# Fitting a minibinder to Sphingobacterium thiamine pyrophosphokinase

The surface covered by this minibinder spanned several strands, their neighboring loops and a helix of thiamine pyrophosphokinase from Sphingobacterium. Exposed tryptophans, prolines and leucines lay there among charged side chains. The 64-residue binder met them with an N-terminal loop and three helices.

Target sequence: MSSHHIVRENQEPALFIVDPHNISSENLGQLLEWSPTVITLAQNYEVLSSWGIKVDVLLVKGAIEFEIEEHLSVISYPESFYSVLFDYLTSKRNFTVNFVVDQFEKVNLLPYLPTFTINLISNGFKYVLLKQYEKWLPAGLILHIPDERHLQNHFTNVNLLDDNKLEVRTDGFVKMEMSNEYVLIGEAL

Starting binder: QNLSPGFQSPEDKKNAQEFFKEVKEKVKKGKLPDDKEVKEMLKEYFDSAEIMQDMYRIYRNVFQ

Co-folded model of the target and the binder:
């Protein structure tokens, strides 16, 4: 019964696929095993369907030209999908989303960060934008800090590697002191 | 109420430590838990779907 803490409102994070080719099939499969709501853009629908992935929500720019399937929700947006995406998530009371993305603009996410947990999955890492970081982690986990300005002297209990990566040195807390700006912090998938 | 993904609650910090301790004990006994077993263990330590996914990802990365 402990597995039934009855967090009915604590849904699986939604999976929003912006760039389906920026994740390995193995890692995508692992995310899908949690049975997330799958959301994507119109241009990705055919390829995801060909991979056998059931899409739940399709975001379409402009007029809807797709044949509507019975189990597919289709939502139109005029210029940017962010508003309709987060309105949809709010309507489902789901405040955590995993983006599968190649590139993103921080400015487009800032309005939503106070309300939502937004994970950005790209190139073998899960990224988040944070001003503070403190987690208990096992030794060996790889972190990635793309912005070199934040790489050194900001994290305890790590060894610096090539390519702006950090390795957790010992089992225990890994801490970054408070930053004046959001720091993009990746944890290996 | 959701906590920042970069910040664990005191309870989650303790449970993360104990979860990975149990995994390491099983590895020492030559019995690396498989994915199904780990997902069942995670339900014993964590209530949040997001946190369980997070811990599972860390487990896969470090131990598999």
């Amino acid at each position: 019964m402990s597995s039934h803490h009855i967090v009915r409102e604590n849904q699986e994070p939604a999976l929003f696929i912006v760039d389906p080719h920026n994740i390995s099939s193995e890692n995508l499969g692992q995310l899908l095993e949690w049975s997330p709501t799958v959301i994507t853009l119109a241009q990705n629908y055919e390829v995801l369907s060909s991979w056998g992935i059931k899409v739940d929500v399709l975001l379409v720019k402009g007029a809807i030209e797709f044949e509507i399937e019975e189990h597919l929700s289709v939502i139109s947006y005029p210029e940017s999908f962010y508003s309709v995406l987060f309105d949809y998530l709010t309507s489902k009371r789901n405040f955590t989303v995993n983006f599968v993305v190649d590139q993103f603009e921080k400015v487009n996410l800032l309005p939503y960060l106070p309300t939502f947990t937004i994970n950005l999955i790209s190139n073998g890492f899960k990224y988040v934008l944070l001003k503070q970081y403190e987690k208990w982690l096992p030794a060996g986990l790889i972190l990635h800090i793309p912005d070199e300005r934040h790489l050194q002297n900001h994290f305890t209990n790590v060894n610096l590697l090539d390519d702006n990566k950090l390795e957790v040195r010992t089992d225990g807390f890994v801490k970054m002191e408070m930053s004046n700006e959001y720091v993009l912090i990746g944890e290996a998938l | 109420q959701n906590l920042s993904p970069g910040f664990q609650s005191p309870e989650d910090k303790k449970n993360a430590q104990e979860f990975f301790k149990e995994v390491k004990e099983k590895v020492k006994k030559g019995k690396l838990p498989d994915d199904k077993e780990v997902k069942e263990m995670l339900k014993e330590y964590f209530d949040s779907a997001e946190i369980m996914q997070d811990m599972y990802r860390i487990y896969r990365n470090v131990f598999q």

Every structure and outcome here was computed, and none came from a laboratory measurement. Each candidate applied several swaps to the baseline, the best binder up to that point.

## Candidate 1

The swaps were E44F, S48T, E50Y and Y56K. Binder E44 and S48 had no steady partners, E50 touched target P13 and hydrogen-bonded to T96, and Y56 lay against target Q30 and W34, hydrogen-bonding to the former.

The set was computed to be strongly unfavorable, and the starting design stayed. No reliable binding arrangement emerged, so the cause could not be traced.

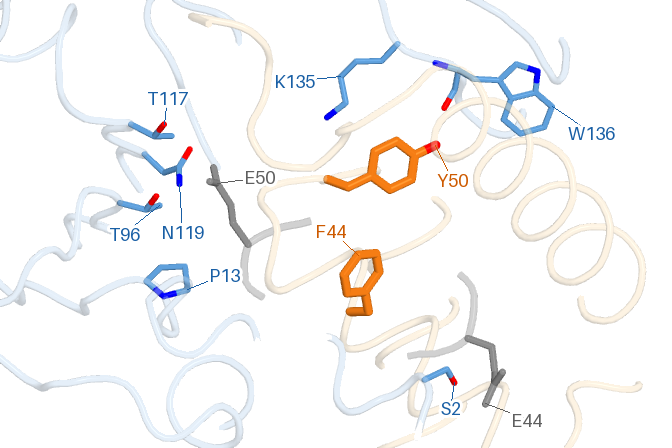
E50Y and E44F overlaid on the baseline's pose near target P13, T96 and W136, with old side chains gray, new ones orange and target residues blue. Throughout, dashed lines are the polar contacts of just the one model drawn; the text goes by what most predictions agree on, which may be fewer bonds.

## Candidate 2

K13M replaced a lysine that touched target F173 and formed a salt bridge with E134. Y56A removed the ring beside target Q30 and W34.

This pair was expected to enhance affinity and became the baseline. Binder M13 kept both neighbors without the salt bridge, plausibly because methionine suits an aromatic surface. A56 only grazed target W34, while binder D35 and R60 gained hydrogen bonds to target Q30, perhaps using room the tyrosine had vacated. Either swap could have been responsible.

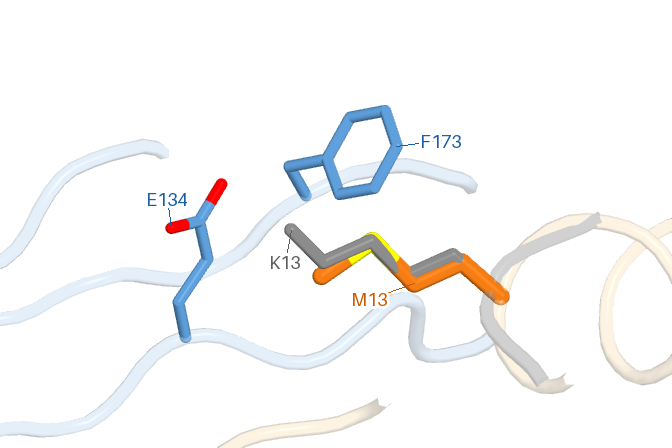
K13M beside target E134 and F173.

## Candidate 3

A16M, E50Q, Q53M and N61A came together. Binder A16 grazed target W136, E50 met target P13 and T96, and Q53 hydrogen-bonded to target E12 while touching P13 and W34. Binder N61 hydrogen-bonded to the backbone of target A188 and L189.

The combination was computed to be unfavorable and was dropped. Binder M16 leaned on target W136, Q50 preserved its contacts, and M53 traded its hydrogen bond for contact with target L31. A61 could not hydrogen-bond through its side chain, a plausible source of the penalty.

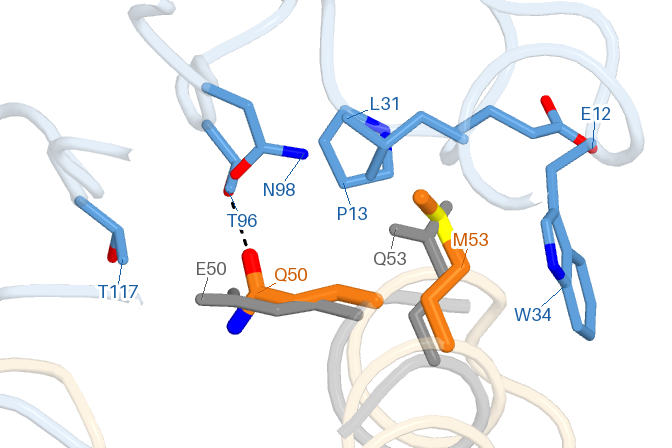
Q53M and E50Q among target E12, P13, L31, W34 and T96.

## Candidate 4

Q17A shortened a side chain resting on target W136, and Q53M again replaced the hydrogen-bond partner of target E12.

Predicted affinity was essentially unchanged, so the baseline stood. Binder A17 still reached target W136, and M53 still met target P13 and W34. Nonpolar contact seemed sufficient at both positions, which pointed to the other swaps as the trouble in candidate 3.

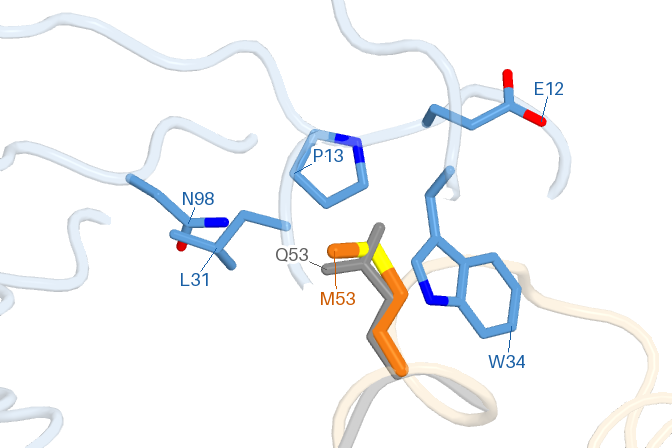
Q53M near target E12, P13 and W34.

## Candidate 5

K24E reversed a charge paired with target D171. Q53K put a positive charge near target E12, and F63T replaced a ring that brushed target P138.

Together they were expected to reduce affinity sharply and were discarded. Binder K53 formed a salt bridge with target E12 but left P13, while E24 and T63 had no steady partners. Binder D35, K39 and A49 also lost contacts. The new ion pair apparently could not repay these losses, and an acid was probably a poor match for target D171.

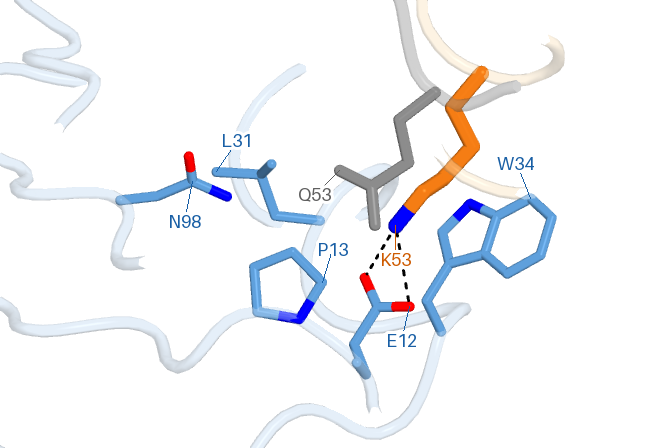
Q53K beside target E12, P13 and W34.

## Candidate 6

This candidate combined Q17I, against target W136, with D47E, at the fringe of target N10, and N61R, at the hydrogen bonds to the backbone of target A188 and L189.

It was computed to be unfavorable and was set aside. Binder I17 and E47 behaved like their predecessors. R61 lay against target L141, A188 and L189 without hydrogen-bonding, and binder D35 released target Q30. As with alanine, the result suggested that asparagine's short amide was better placed to engage the target's backbone.

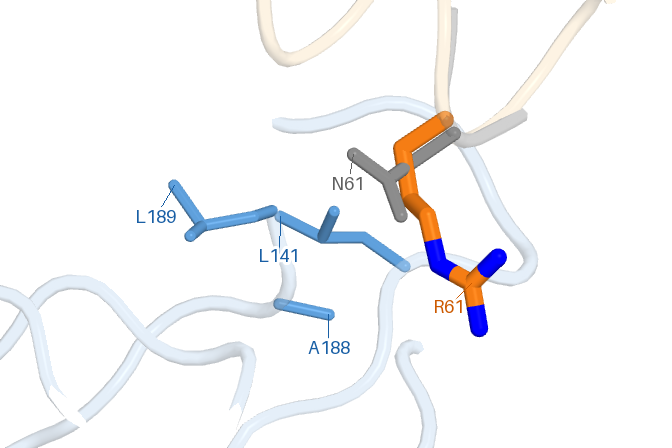
N61R against target L141, A188 and L189.

## Candidate 7

Q1N and K29A altered residues without steady target contacts. P5A replaced a proline seated on target T117, V128 and L130.

The trio was expected to enhance affinity and was adopted. Although A5 made only light contact, binder N1 now touched target P114 and T115 and hydrogen-bonded through its backbone to T117. The unchanged binder N2 gained backbone hydrogen bonds with target L113 and F116, while A29 remained unengaged. Removing proline's rigid ring may have let the tail settle, though no swap was tested alone.

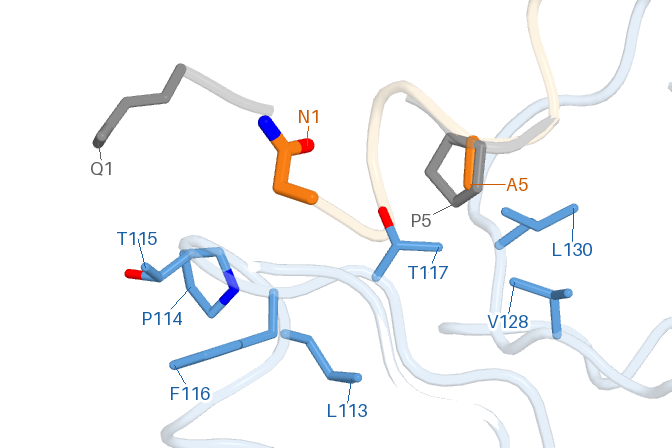
P5A and Q1N along target L113 to T117, V128 and L130.

## Candidate 8

L3F enlarged a residue on target Y182, and A49I enlarged one on target E12. Q53M accompanied them, at the contact with target E12, P13 and W34.

The result was computed to be highly unfavorable, leaving the baseline in place. The binder could not be positioned with confidence. Since M53 had been tolerated earlier, crowding at position 3 or 49 was a reasonable but untested explanation.

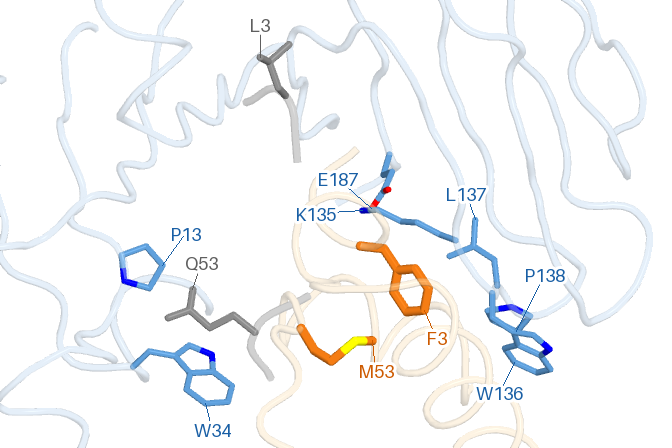
Q53M and L3F overlaid on the baseline's pose, with target P13, W34, K135 and W136.

## Candidate 9

F7I replaced a ring lying on target E134, and S48D changed a residue skimming target N10. They were joined by Q17A, on target W136, and Q53M, beside target E12, P13 and W34.

This set was computed to be favorable and became the baseline. Binder I7 spread across target Q132, Y133 and E134, and L3 gained target P114. D48 stayed peripheral, while A17 and M53 retained their nonpolar contacts. Binder K39 exchanged its salt bridge with target E33 for a hydrogen bond to that residue's backbone.

Because Q17A and Q53M had been neutral on an earlier baseline, F7I or S48D was the likelier source of the gain. Isoleucine's branched side chain may have fitted the target strand better.

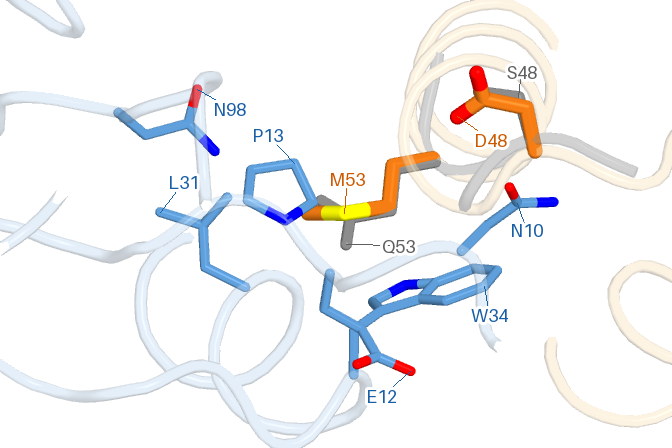
Q53M and S48D near target N10, E12, P13 and W34.

## Candidate 10

L3M changed the leucine on target P114 and Y182. E50R reversed the charge of the residue that met target P13 and T96.

The pair was computed to be neutral and was not kept. Binder M3 retained only target Y182. R50 preserved the packing and the hydrogen bond to target T96 despite approaching the like-charged target R8. A long polar side chain thus seemed to matter more here than the sign of its charge.

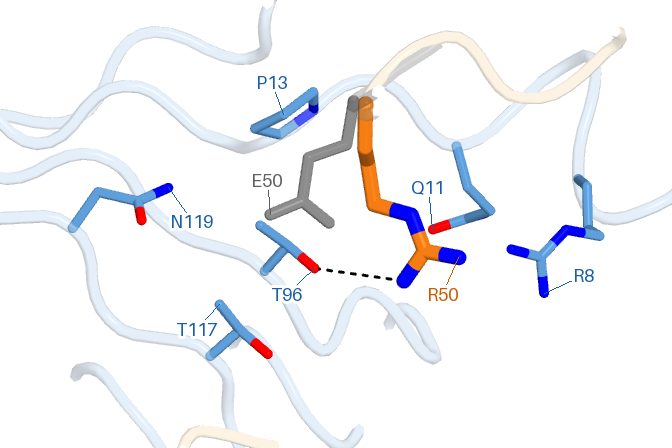
E50R near target R8, P13 and T96.

## Candidate 11

The swaps were A16M, E44P, D54N and V62P. Binder A16 rested on target W136, E44 had no steady partner, D54 paired with target K126, and V62 touched target P138 and L141.

A steep reduction in affinity was expected, and the candidate was rejected. No dependable complex was modelled. Proline lacks the backbone NH that helices rely on, so placing it in the second and third helices may have damaged the fold. Neutralizing D54 could also have contributed.

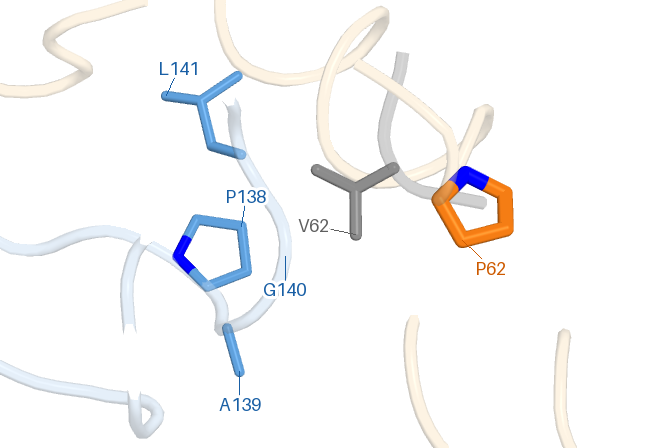
V62P overlaid on the baseline's pose beside target P138 and L141.

## Candidate 12

A5G removed a methyl group grazing target T117, V128, L130 and K135. R57H replaced an arginine that formed a salt bridge with target E187 and touched K126 and L189.

These swaps were computed to be unfavorable and went no further. Binder H57 hydrogen-bonded to target E187 and A188 but lacked the salt bridge. The backbone of G5 bonded to target K135, while binder N1 lost target T115 and N2 lost target L113. Both the missing charge and a looser tail were plausible costs.

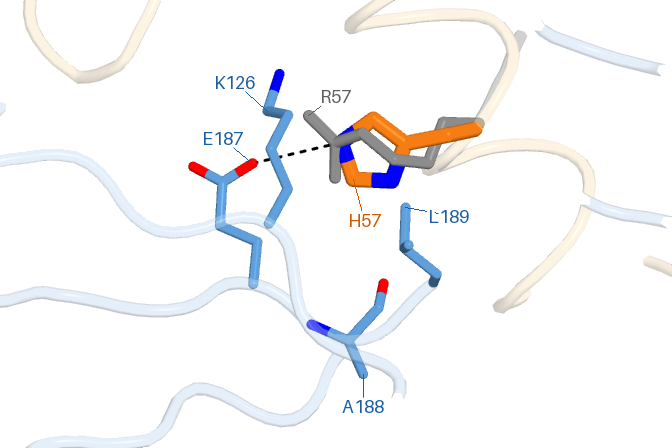
R57H among target K126, E187, A188 and L189.

## Candidate 13

A17V added bulk against target W136, and D35G removed a side chain hydrogen-bonded to target Q30.

Expected affinity hardly moved, and the baseline was retained. Binder V17 still met the tryptophan, G35 had no steady contact, and binder N61 gained a hydrogen bond to target A188. The bond from D35 appeared dispensable, perhaps because it was exposed to water.

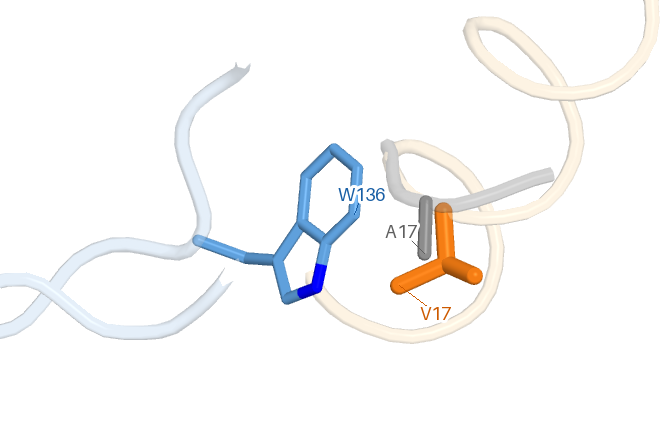
A17V against target W136.

## Candidate 14

N2G replaced an asparagine hydrogen-bonded to the backbone of target L113, F116, I118 and L129. K39D altered the contact with target E33 and W34, and R57Q neutralized the partner of target E187.

This combination was expected to reduce affinity and was not adopted. Binder G2 merely brushed target P114, its neighbors N1 and L3 lost contacts, and D39 disengaged. Q57 hydrogen-bonded to target K126 but left E187. With several attachments weakened at once, blame could not be divided.

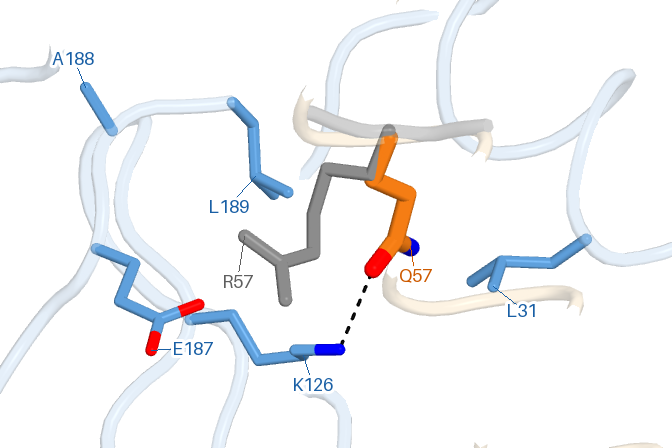
R57Q near target K126, E187 and L189.

## Candidate 15

N2M substituted a nonpolar side chain at the tail's hydrogen-bond network with the target. E44L changed a residue with no steady target partner.

The pair was computed to be severely unfavorable, so the baseline held. Binder M2 only skimmed target L113, T117, L130 and Y182, while N1 and L3 slipped off target P114. Losing the asparagine's bonds probably loosened the tail. L44 remained unengaged, and the contacts did not explain why the penalty exceeded that of candidate 14.

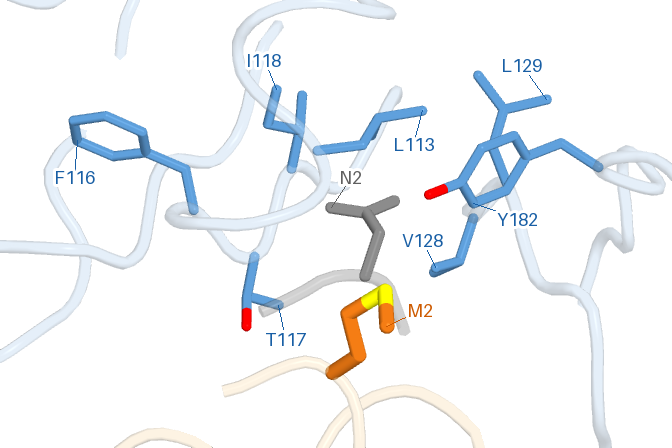
N2M near target L113, F116, I118 and L129.

## Candidate 16

N2I changed the same hydrogen-bonding tail residue. F20I replaced a ring on target W136 and P138, and V62I enlarged a residue on target P138 and L141.

Affinity was expected to fall, and the swaps were dropped. Binder I20 and I62 kept their partners, with I62 adding target G140. However, I2 had no steady contact, and binder N1 lost target P114, T115 and T117. A detached tail was again the likely cost.

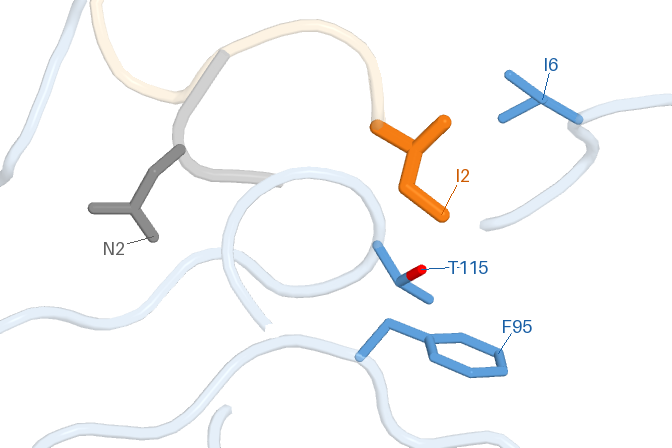
N2I with the baseline overlaid on the new pose, near target I6, F95 and T115.

## Candidate 17

K24L and R57I replaced the salt-bridge partners of target D171 and E187, respectively. M53Q restored glutamine at target P13 and W34, and F63Y modified the ring on target P138.

The set was computed to be unfavorable and was not carried forward. Binder Q53 gained a hydrogen bond to target N98, but L24 and Y63 made only glancing contact, and I57 kept just target L189. The tail also lost contacts. Nonpolar side chains probably could not replace the ion pairs.

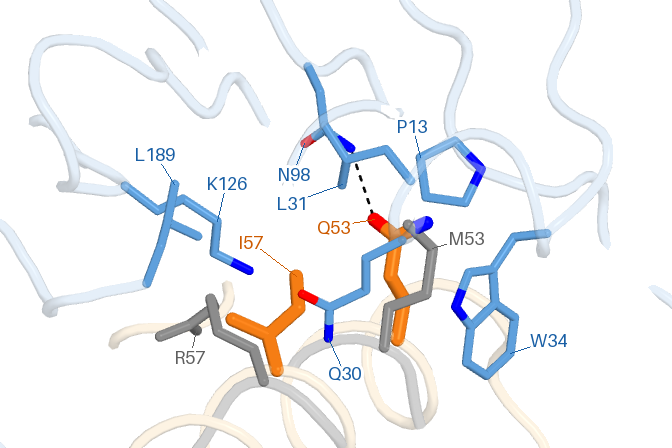
R57I and M53Q near target P13, W34, N98, K126 and L189.

## What the target wanted

The best design was candidate 9, carrying Q1N, P5A, F7I, K13M, Q17A, K29A, S48D, Q53M and Y56A. It had a confidently modelled interface and was expected to enhance affinity greatly over the start.

Final binder: NNLSAGIQSPEDMKNAAEFFKEVKEKVKAGKLPDDKEVKEMLKEYFDDAEIMMDMARIYRNVFQ

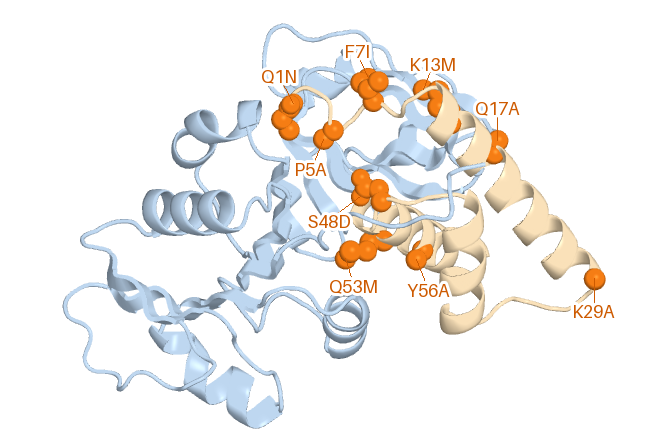
The final complex, with the target pale blue, the binder pale orange and the changed side chains as orange spheres.

The predictions favored a tail fastened by hydrogen bonds, with binder N1 and N2 at target L113 to T117 and binder G6 and Q8 along target E134. Asparagine was preferred at binder positions 2 and 61, where it bonded to the target's backbone.

Nonpolar side chains suited the rest of the covered surface: binder I7 on the target strand, M13 on target F173, A17 and F20 on target W136, M53 on target W34, and I58 and V62 on target P138 and L141. Charge was favored where binder K24, D54 and R57 met target D171, K126 and E187, respectively. Binder positions 17, 35 and 50 tolerated some variety, and position 56 needed no ring.

Because swaps came in groups, the warnings remained inferences. The predictions argued against replacing binder N2 or N61, removing those salt bridges and putting proline into helices. They also counseled care with binder E44, which made no steady target contact but was changed only in strongly unfavorable candidates.